# Mutating an antibody Fv against a Lentibacillus YjcQ family protein

The target was a YjcQ family protein from Lentibacillus: MGFSRRKLRYSIIKEFDKGERPTHETFGVNQEDYVKFLRELQDDGYITGITFTKTSLLGRPRPTPLGEKYVDENSPLARSYRTAKELRDWIRL

The starting Fv, with its heavy and light chains each numbered sequentially, was: VH: EVQLVESGGGLVKPGGSLRLSCAASGFTLSSYNMNWVRQAPGKGLEWVGRIAAKLFGSPTDYAAPVKGRFTISRDDSKNTLYLQMNSLKSEDTAVYYCTTDPLDGLPFNHFDYWGQGTLVTVSS VL: QSVLTQPPSVSGAPGQRVTISCTGSSSNFRDENGVYWYQQLPGTAPKLIIYGNSNRPSGVPDRFSASKSGPSASLAITGLQAEDEADYYCQSYDESLDFAPVFGTGTKVTVL

Predicted complex (target, then binder):
Amino acid sequence: MGFSRRKLRYSIIKEFDKGERPTHETFGVNQEDYVKFLRELQDDGYITGITFTKTSLLGRPRPTPLGEKYVDENSPLARSYRTAKELRDWIRL
Amino acid sequence: EVQLVESGGGLVKPGGSLRLSCAASGFTLSSYNMNWVRQAPGKGLEWVGRIAAKLFGSPTDYAAPVKGRFTISRDDSKNTLYLQMNSLKSEDTAVYYCTTDPLDGLPFNHFDYWGQGTLVTVSS
Amino acid sequence: QSVLTQPPSVSGAPGQRVTISCTGSSSNFRDENGVYWYQQLPGTAPKLIIYGNSNRPSGVPDRFSASKSGPSASLAITGLQAEDEADYYCQSYDESLDFAPVFGTGTKVTVL
Repeated sequence: MGFSRRKLRYSIIKEFDKGERPTHETFGVNQEDYVKFLRELQDDGYITGITFTKTSLLGRPRPTPLGEKYVDENSPLARSYRTAKELRDWIRL
Repeated sequence: EVQLVESGGGLVKPGGSLRLSCAASGFTLSSYNMNWVRQAPGKGLEWVGRIAAKLFGSPTDYAAPVKGRFTISRDDSKNTLYLQMNSLKSEDTAVYYCTTDPLDGLPFNHFDYWGQGTLVTVSS
Repeated sequence: QSVLTQPPSVSGAPGQRVTISCTGSSSNFRDENGVYWYQQLPGTAPKLIIYGNSNRPSGVPDRFSASKSGPSASLAITGLQAEDEADYYCQSYDESLDFAPVFGTGTKVTVL
């Protein structure tokens, strides 16, 4: 099952900006892909606050200024959603 | 509804072996880090060991007093966690709990569930 | 053998405030790991009442609060009630032990 990387990035950063702690199930992606994508987001400077260990992801993630800018610049493309199903449908290819 | 149910406890002589089971329902066991925690009668809580979620490759770690004698494993098809205890000693006498990891971090949120425990008594 | 130190017991009358200290080392009390508190009622499994230093799970009364400063953490119970009589354990993760869980020695709270 494919997903839009751009929409997933937006959704993850937005949830962290709200103070939420979404899981891979929130976005309908497998856990390995979710964790890999989180690492990419942090390495690329969109989020911060995660320490990756061999058995855990520690800390409380939050957007960086770059992440905040990305969400602001992409907000006209986003749709309001109230359910996990609506979110998953939106991010799928 | 999330549930953890331990079984397999009982009386065993020093040097003996015992296998504990922890049947999980309401969540996929392999998606979470899982712990065994024990409590000797009238004593405090003591961490025994951990198996990490499948995404981390399911590495196991053990407390020093049990390392080399205890083995944690998981059967994903049965959604069941195991603790194999070998070379048992009197100081292993305790109620054994299987627990989730309450760590406030990703990809997990503070997920706190404990079974009701199973008693292991190691006595001559 | 890593452990977190707690007083063996504390007591208070109904309505009073009691506090329970929890002392560890710098490797136990990293900010990323947090400190966790459990309540264990007699004959039952422990129940999480504080996670990540100071957060309460849903359903835990706000008369339970906690804080952490350096190698020390504290749980406070205000408006002490008879049902608060239990054993309380702090828990952390020890970086020097590959983030293994470490429990406190436990504190019995008695309501007078």

All structures and effects on binding here are a model's predictions, presumably reasonable but never measured.

## Design 1: heavy L55I

Heavy L55, in CDR-H2, rested against Q31 and V35 on a target helix. The predicted effect of L55I on binding was neutral. Isoleucine kept target Q31 but traded V35 for E32, so moving the side chain's branch point apparently exchanged one contact for another of similar value. The starting design remained the incumbent.

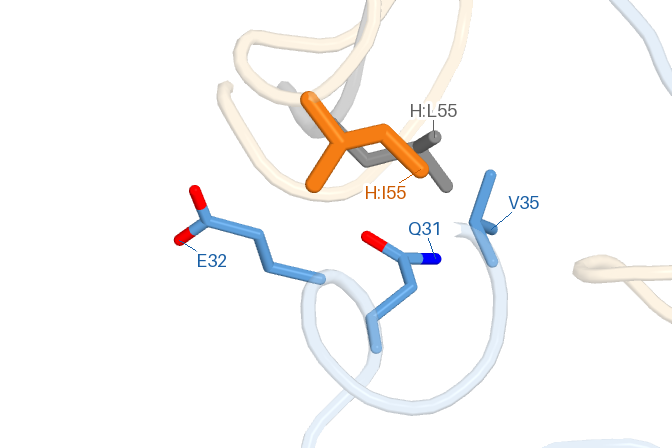
Heavy L55I, with the old side chain in gray, the new one in orange and target Q31, E32 and V35 in blue. Dashes in these pictures mark polar contacts in a single prediction; the discussion ignores those that don't recur across predictions.

## Design 2: light N55K

Light N55, in CDR-L2, only grazed target R60. With N55K, the modelled association was on par with the incumbent's. The lysine sat near target R21, another positive charge, and heavy D104 lost its salt bridge to target R60. Both changes looked unfavorable, so the contacts did not explain the tie. The mutation was not kept.

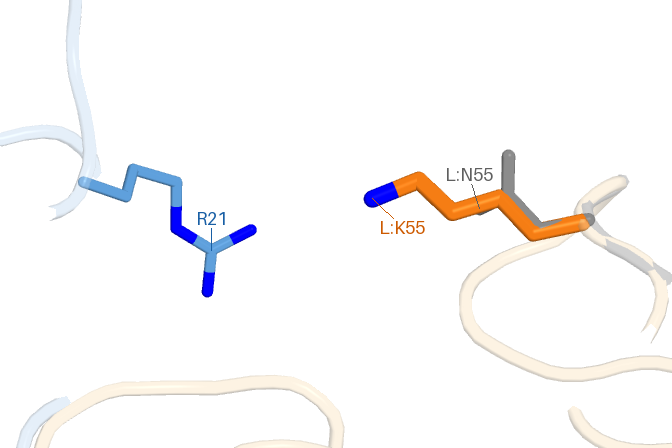
Light N55K and target R21, with the old binder laid onto the new pose.

## Design 3: heavy L106V + light F99V

Heavy L106, in CDR-H3, touched target F16, L57 and P61 and shared a backbone hydrogen bond with L57. Light F99, in CDR-L3, lay against target T53 and L58. Our model suggested that the two valines enhanced recognition of the target, and this design became the incumbent.

Heavy V106 retained only target P61, and light V99 only target L58, while heavy P107 shifted from target Q31 to Y34. Smaller side chains may have let the loops settle more comfortably, though neither mutation could be credited alone.

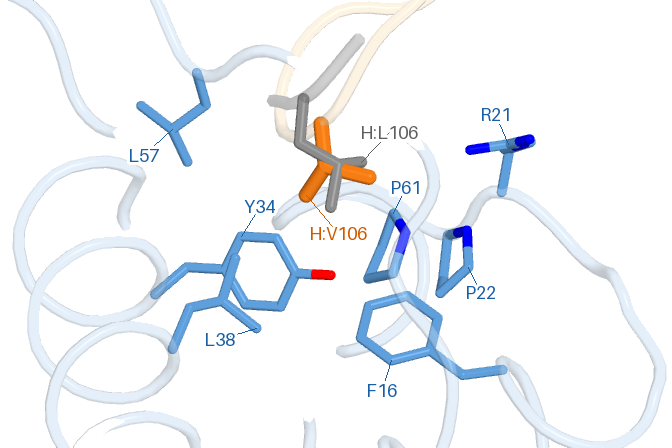
Heavy L106V among target F16, R21, P22, Y34, L38, L57 and P61.

## Design 4: heavy F56L + light D98F

Heavy F56, in CDR-H2, spanned the target loop from K54 to L57, and light D98, in CDR-L3, met the same loop at K54 and T55. The computed effect of F56L + D98F on binding was strongly negative, and the pair was discarded. The model could not place this binder reliably. Removing an aromatic ring at one position while replacing a small acid with a ring at the other may have spoiled the fit around the loop.

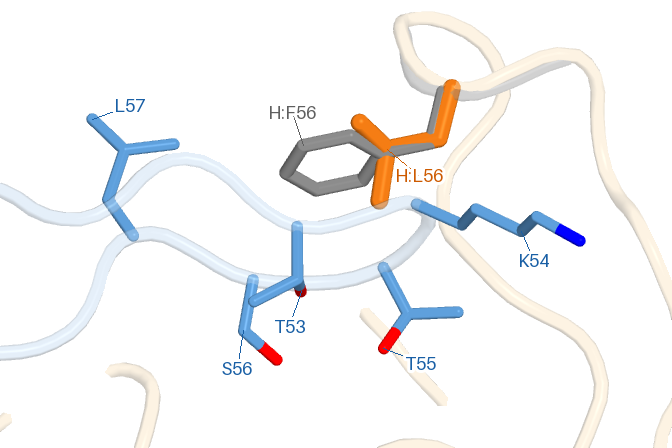
Heavy F56L with target T53, K54, T55, S56 and L57, the variant laid onto the earlier design's pose.

## Design 5: heavy R50Y + heavy V106M

Heavy R50, in CDR-H2, touched target T55, and heavy V106 touched target P61. For the binder carrying R50Y + V106M, association was predicted to be disfavored, so the incumbent stayed.

The tyrosine still met target T55, while methionine reached target F16, L38, I50, L57 and P61 and regained the backbone bond to L57. However, heavy P107 moved from target Y34 back to Q31, and heavy D104 lost target R60. A longer residue at heavy 106 may have undone the earlier loop shift, or the loss of arginine may have mattered.

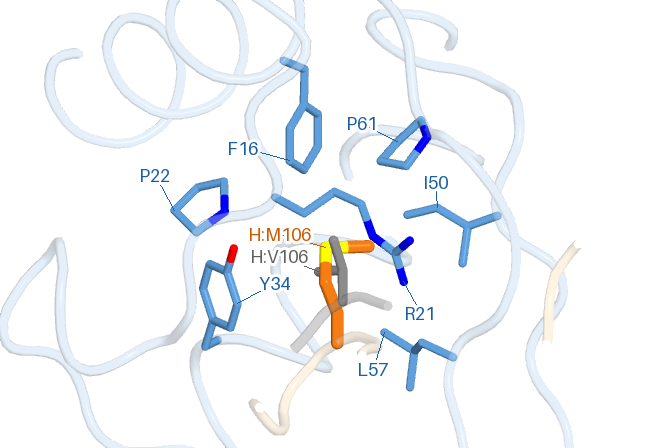
Heavy V106M among target F16, R21, P22, Y34, I50, L57 and P61.

## Design 6: light D98A

Light D98 lay against target K54 and T55. Our model suggested that trimming it to alanine did not affect recognition, and the incumbent was retained. Alanine hydrogen-bonded to target T55 through its backbone, and heavy V106 picked up target L38. The carboxylate seemed dispensable here, perhaps because a main-chain bond needs no particular side chain.

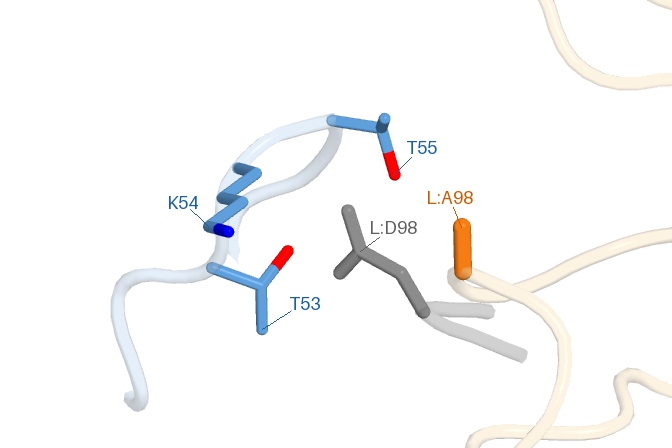
Light D98A beside target T53, K54 and T55.

## Design 7: heavy L103E

Heavy L103, in CDR-H3, made a hydrophobic contact with target L58. The predicted effect of L103E on binding was negative, and it was dropped. Glutamate hardly reached target L58. Heavy F108 gained target I50 and L57, but heavy R50, D104 and V106 lost target T55, R60 and P61, respectively. A charged group is costly to strip of water beside a leucine, which probably pushed the loop to rearrange.

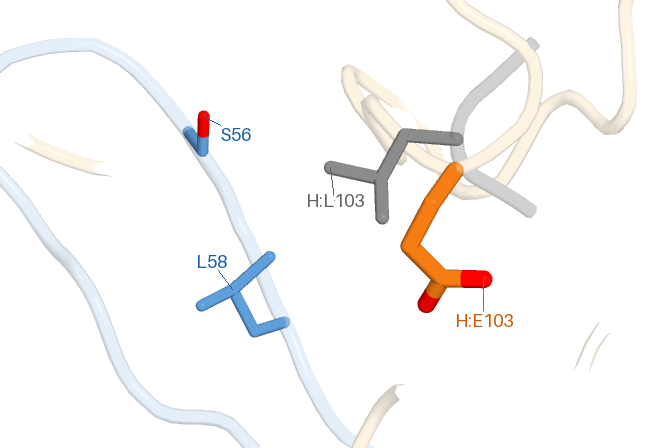
Heavy L103E beside target S56 and L58.

## Design 8: heavy R50K + heavy L55N

Within CDR-H2, heavy R50 contacted target T55, and heavy L55 contacted target Q31 and V35. With R50K + L55N, modelled association was strongly disfavored relative to the incumbent, which stayed. No trustworthy arrangement of the complex emerged. Asparagine is a polar partner for target V35, and lysine keeps arginine's charge without its flat guanidinium group, so either could have contributed.

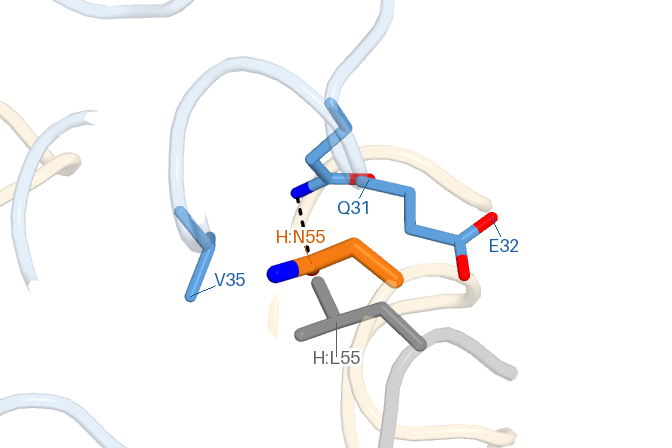
Heavy L55N with target Q31, E32 and V35.

## Design 9: heavy A52N

Heavy A52, in CDR-H2, sat against target T55. Predicted target engagement was reduced by A52N, which was set aside. Asparagine still touched target T55, but heavy R50 no longer did, and light V99 lost target L58. New contacts elsewhere, including a backbone bond between heavy G105 and target L57, did not make up the difference. The larger, polar side chain probably nudged the target loop out of place.

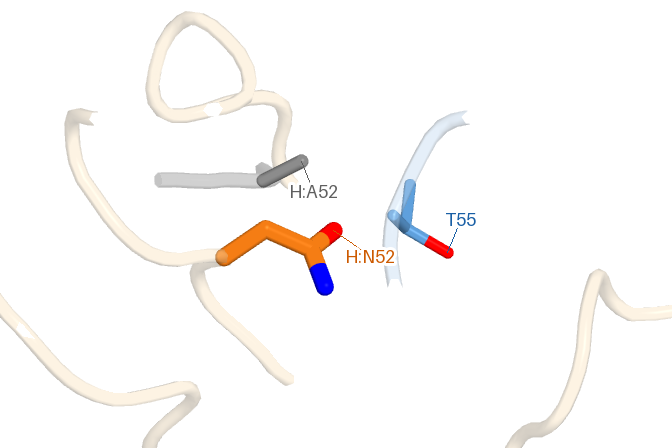
Heavy A52N beside target T55.

## Design 10: heavy L55V

Heavy L55 still leaned on target Q31 and V35. Our model suggested that L55V enhanced recognition, and it joined the incumbent. Valine held both contacts and added target E32. Leucine and isoleucine had each covered only part of this patch, so a shorter hydrophobic side chain may have let CDR-H2 sit closer to the helix.

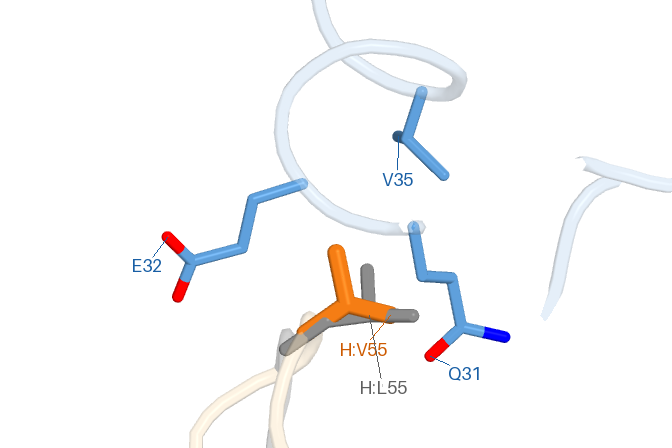
Heavy L55V with target Q31, E32 and V35.

## Design 11: heavy S31Y

Heavy S31, in CDR-H1, used its backbone to hydrogen-bond to target Q31. The computed effect of S31Y on binding was neutral, and serine stayed. Tyrosine preserved the bond and added packing against target H24 and Q31. The main chain probably did the useful work, with little to gain from laying a ring on these polar residues.

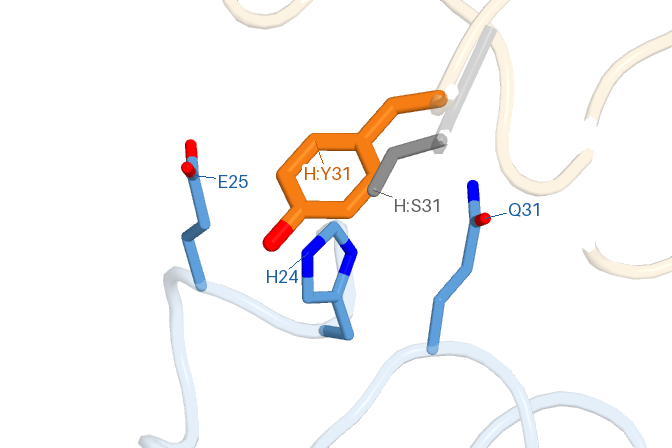
Heavy S31Y near target H24, E25 and Q31.

## Design 12: heavy P59L

Heavy P59, in CDR-H2, just brushed target K54 and T55. For the binder carrying P59L, predicted association matched the incumbent's, and the mutation was not adopted. Leucine made fuller contact with target T55, and light E32 reached target L58. These gains may have been small, or offset by the loss of proline's rigidity.

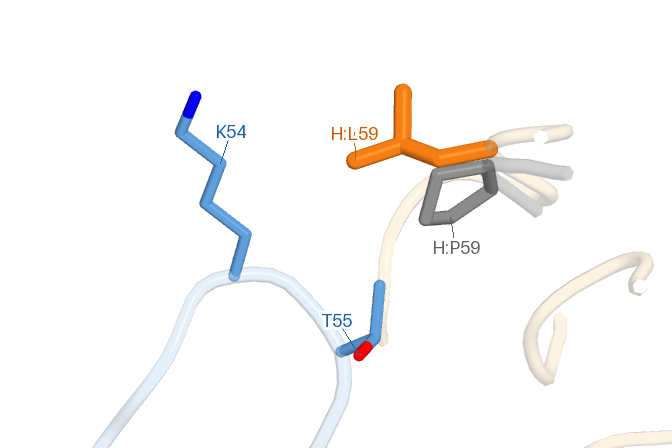
Heavy P59L beside target K54 and T55.

## Design 13: heavy P107I

Heavy P107, in CDR-H3, now lay against target Y34 and L57. Modelled target engagement improved with P107I, and this design became the incumbent. Isoleucine kept both neighbors and added target V35, plausibly filling more of the hydrophobic space between the target's helix and loop. Heavy D104 lost its salt bridge to target R60, which suggested that this bridge was not essential.

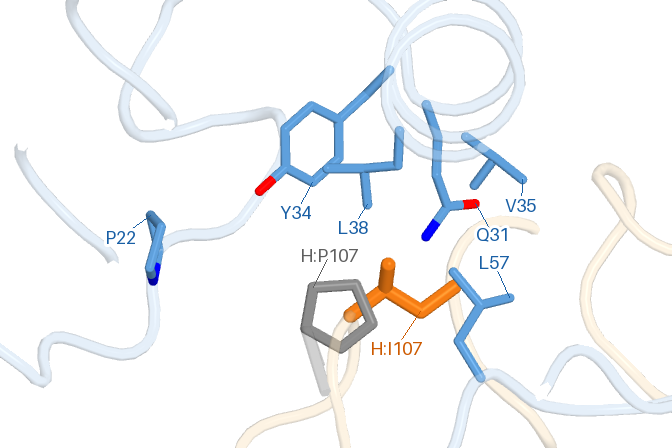
Heavy P107I among target P22, Q31, Y34, V35, L38 and L57.

## Design 14: heavy L103M

In this incumbent, heavy L103 only skimmed target S56 and L58. Our model suggested that L103M left recognition about the same, so leucine stayed. Methionine settled against both residues, but heavy D61 lost its salt bridge to target K54, and light D98 lost hydrogen bonds to target T53 and the K54 backbone. Better packing and poorer polar contacts may have cancelled out.

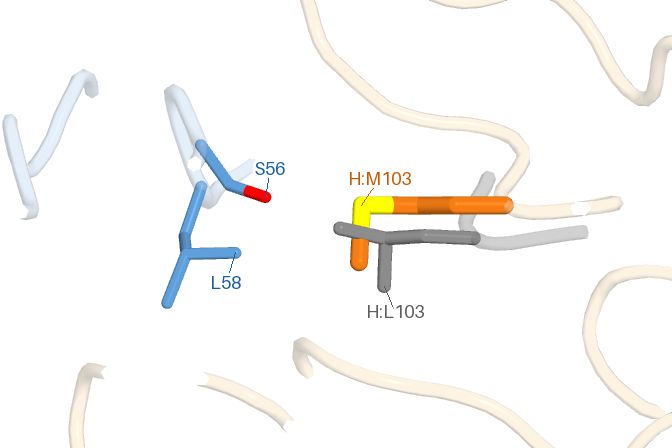
Heavy L103M beside target S56 and L58.

## Design 15: heavy A52D

Heavy A52, with only a methyl side chain, abutted target T55. The predicted effect of A52D on binding was strongly negative, and it was rejected. The model found no dependable placement from which to read contacts. Asparagine had already suggested that space was tight, and the similarly sized aspartate probably added the cost of burying a charge.

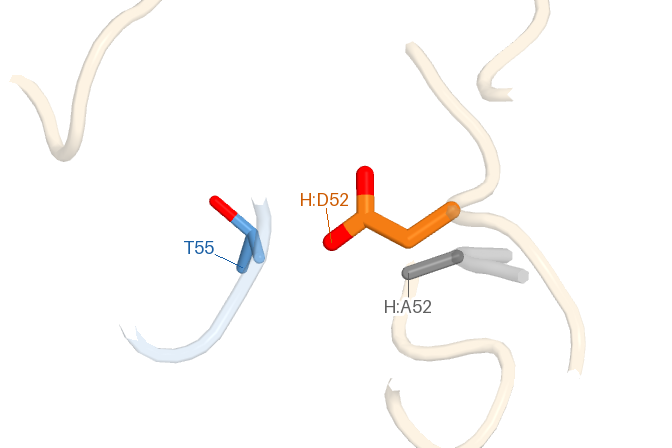
Heavy A52D with target T55.

## Design 16: heavy F56W

Heavy F56 covered target K54, T55, S56 and L57. With F56W, computed association was disfavored relative to the incumbent, and phenylalanine stayed. Tryptophan kept those contacts, reached target V35 and hydrogen-bonded to the target T55 backbone. Heavy D61 lost its bridge to target K54, but that had also happened in design 14 without a net penalty. The contacts offered no clear explanation, although the larger ring may have strained the fit.

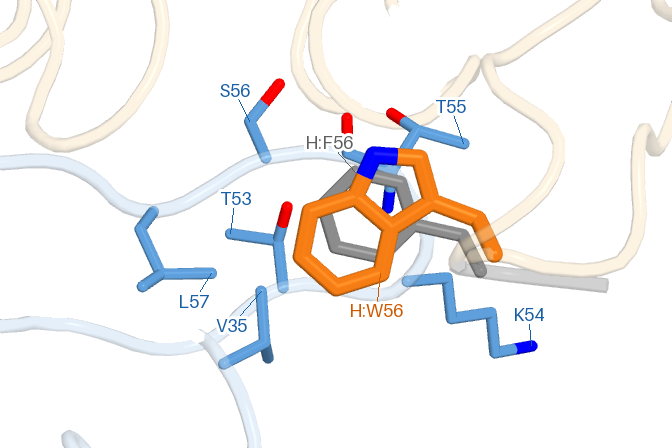
Heavy F56W with target V35, T53, K54, T55, S56 and L57.

## Design 17: heavy A53T + heavy V106L

Heavy A53, in CDR-H2, scarcely met target Q31. Heavy V106 by now touched target I50, L57, L58 and P61, with a backbone bond to L57. Predicted engagement fell with A53T + V106L, and neither was kept.

Threonine hydrogen-bonded to target Q31. Leucine kept valine's contacts except target L58, and neighboring heavy G105 lost its backbone bond to target R21. This fitted a preference for valine at heavy 106, as in designs 3 and 5, but each comparison included a second mutation.

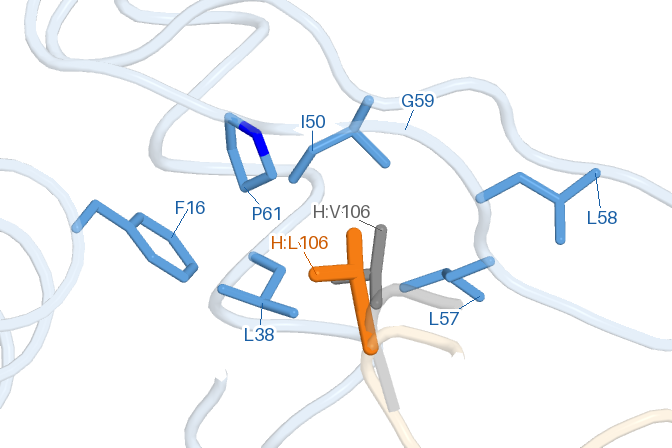
Heavy V106L among target F16, L38, I50, L57, L58, G59 and P61.

## Design 18: heavy N33Y

Heavy N33, in CDR-H1, hydrogen-bonded to the backbone of target T55. Our model suggested that N33Y hindered recognition, and the incumbent stood. Tyrosine also bonded to that backbone and pressed against the threonine, but heavy R50 lost target T55, and heavy F56 and D61 both lost target K54. The ring likely crowded the other residues holding this loop.

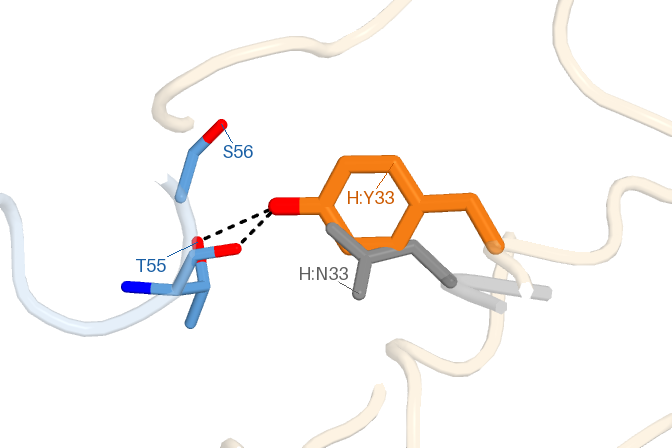
Heavy N33Y beside target T55 and S56.

## The final design: heavy L55V + heavy L106V + heavy P107I + light F99V

Design 13 was the best overall, with a confidently modelled interface and far better predicted binding than the start.

Its sequence was: VH: EVQLVESGGGLVKPGGSLRLSCAASGFTLSSYNMNWVRQAPGKGLEWVGRIAAKVFGSPTDYAAPVKGRFTISRDDSKNTLYLQMNSLKSEDTAVYYCTTDPLDGVIFNHFDYWGQGTLVTVSS VL: QSVLTQPPSVSGAPGQRVTISCTGSSSNFRDENGVYWYQQLPGTAPKLIIYGNSNRPSGVPDRFSASKSGPSASLAITGLQAEDEADYYCQSYDESLDVAPVFGTGTKVTVL

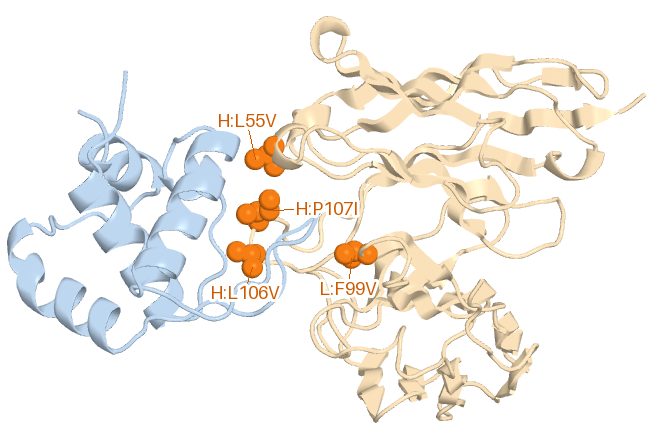
The whole final complex, with the target in pale blue, the binder in pale orange and the side chains that differ from the start as orange spheres.

## What this target wants from a binder

The predictions favored a close fit around the target loop from T53 to L58. Heavy N33, R50, A52 and F56 converged on target T55, with light D98 alongside, heavy D61 paired with target K54, and light V99 against target L58. The preferred side chains were a small amide at heavy 33, alanine at heavy 52 and phenylalanine at heavy 56. Heavy R50 was replaced only alongside other mutations, so its importance remained uncertain, while light 98 tolerated alanine.

On the neighboring surface, the predictions favored compact, beta-branched hydrophobic residues: valine at heavy 55 against target Q31, E32 and V35, and isoleucine at heavy 107 against target Y34, V35 and L57. Valines at heavy 106, facing target I50, L57, L58 and P61, and at light 99 were favored as a pair. Polar contacts from heavy D104 and G105 to target R21, and from the heavy S31 backbone to target Q31, completed the interface.

The predictions argued against negative charge at heavy 52 or 103 and against extra bulk at heavy 33, 52 or 56. Larger side chains often added contacts without improving predicted binding, so they seemed worth considering only where their neighbors could keep their own hold on the target.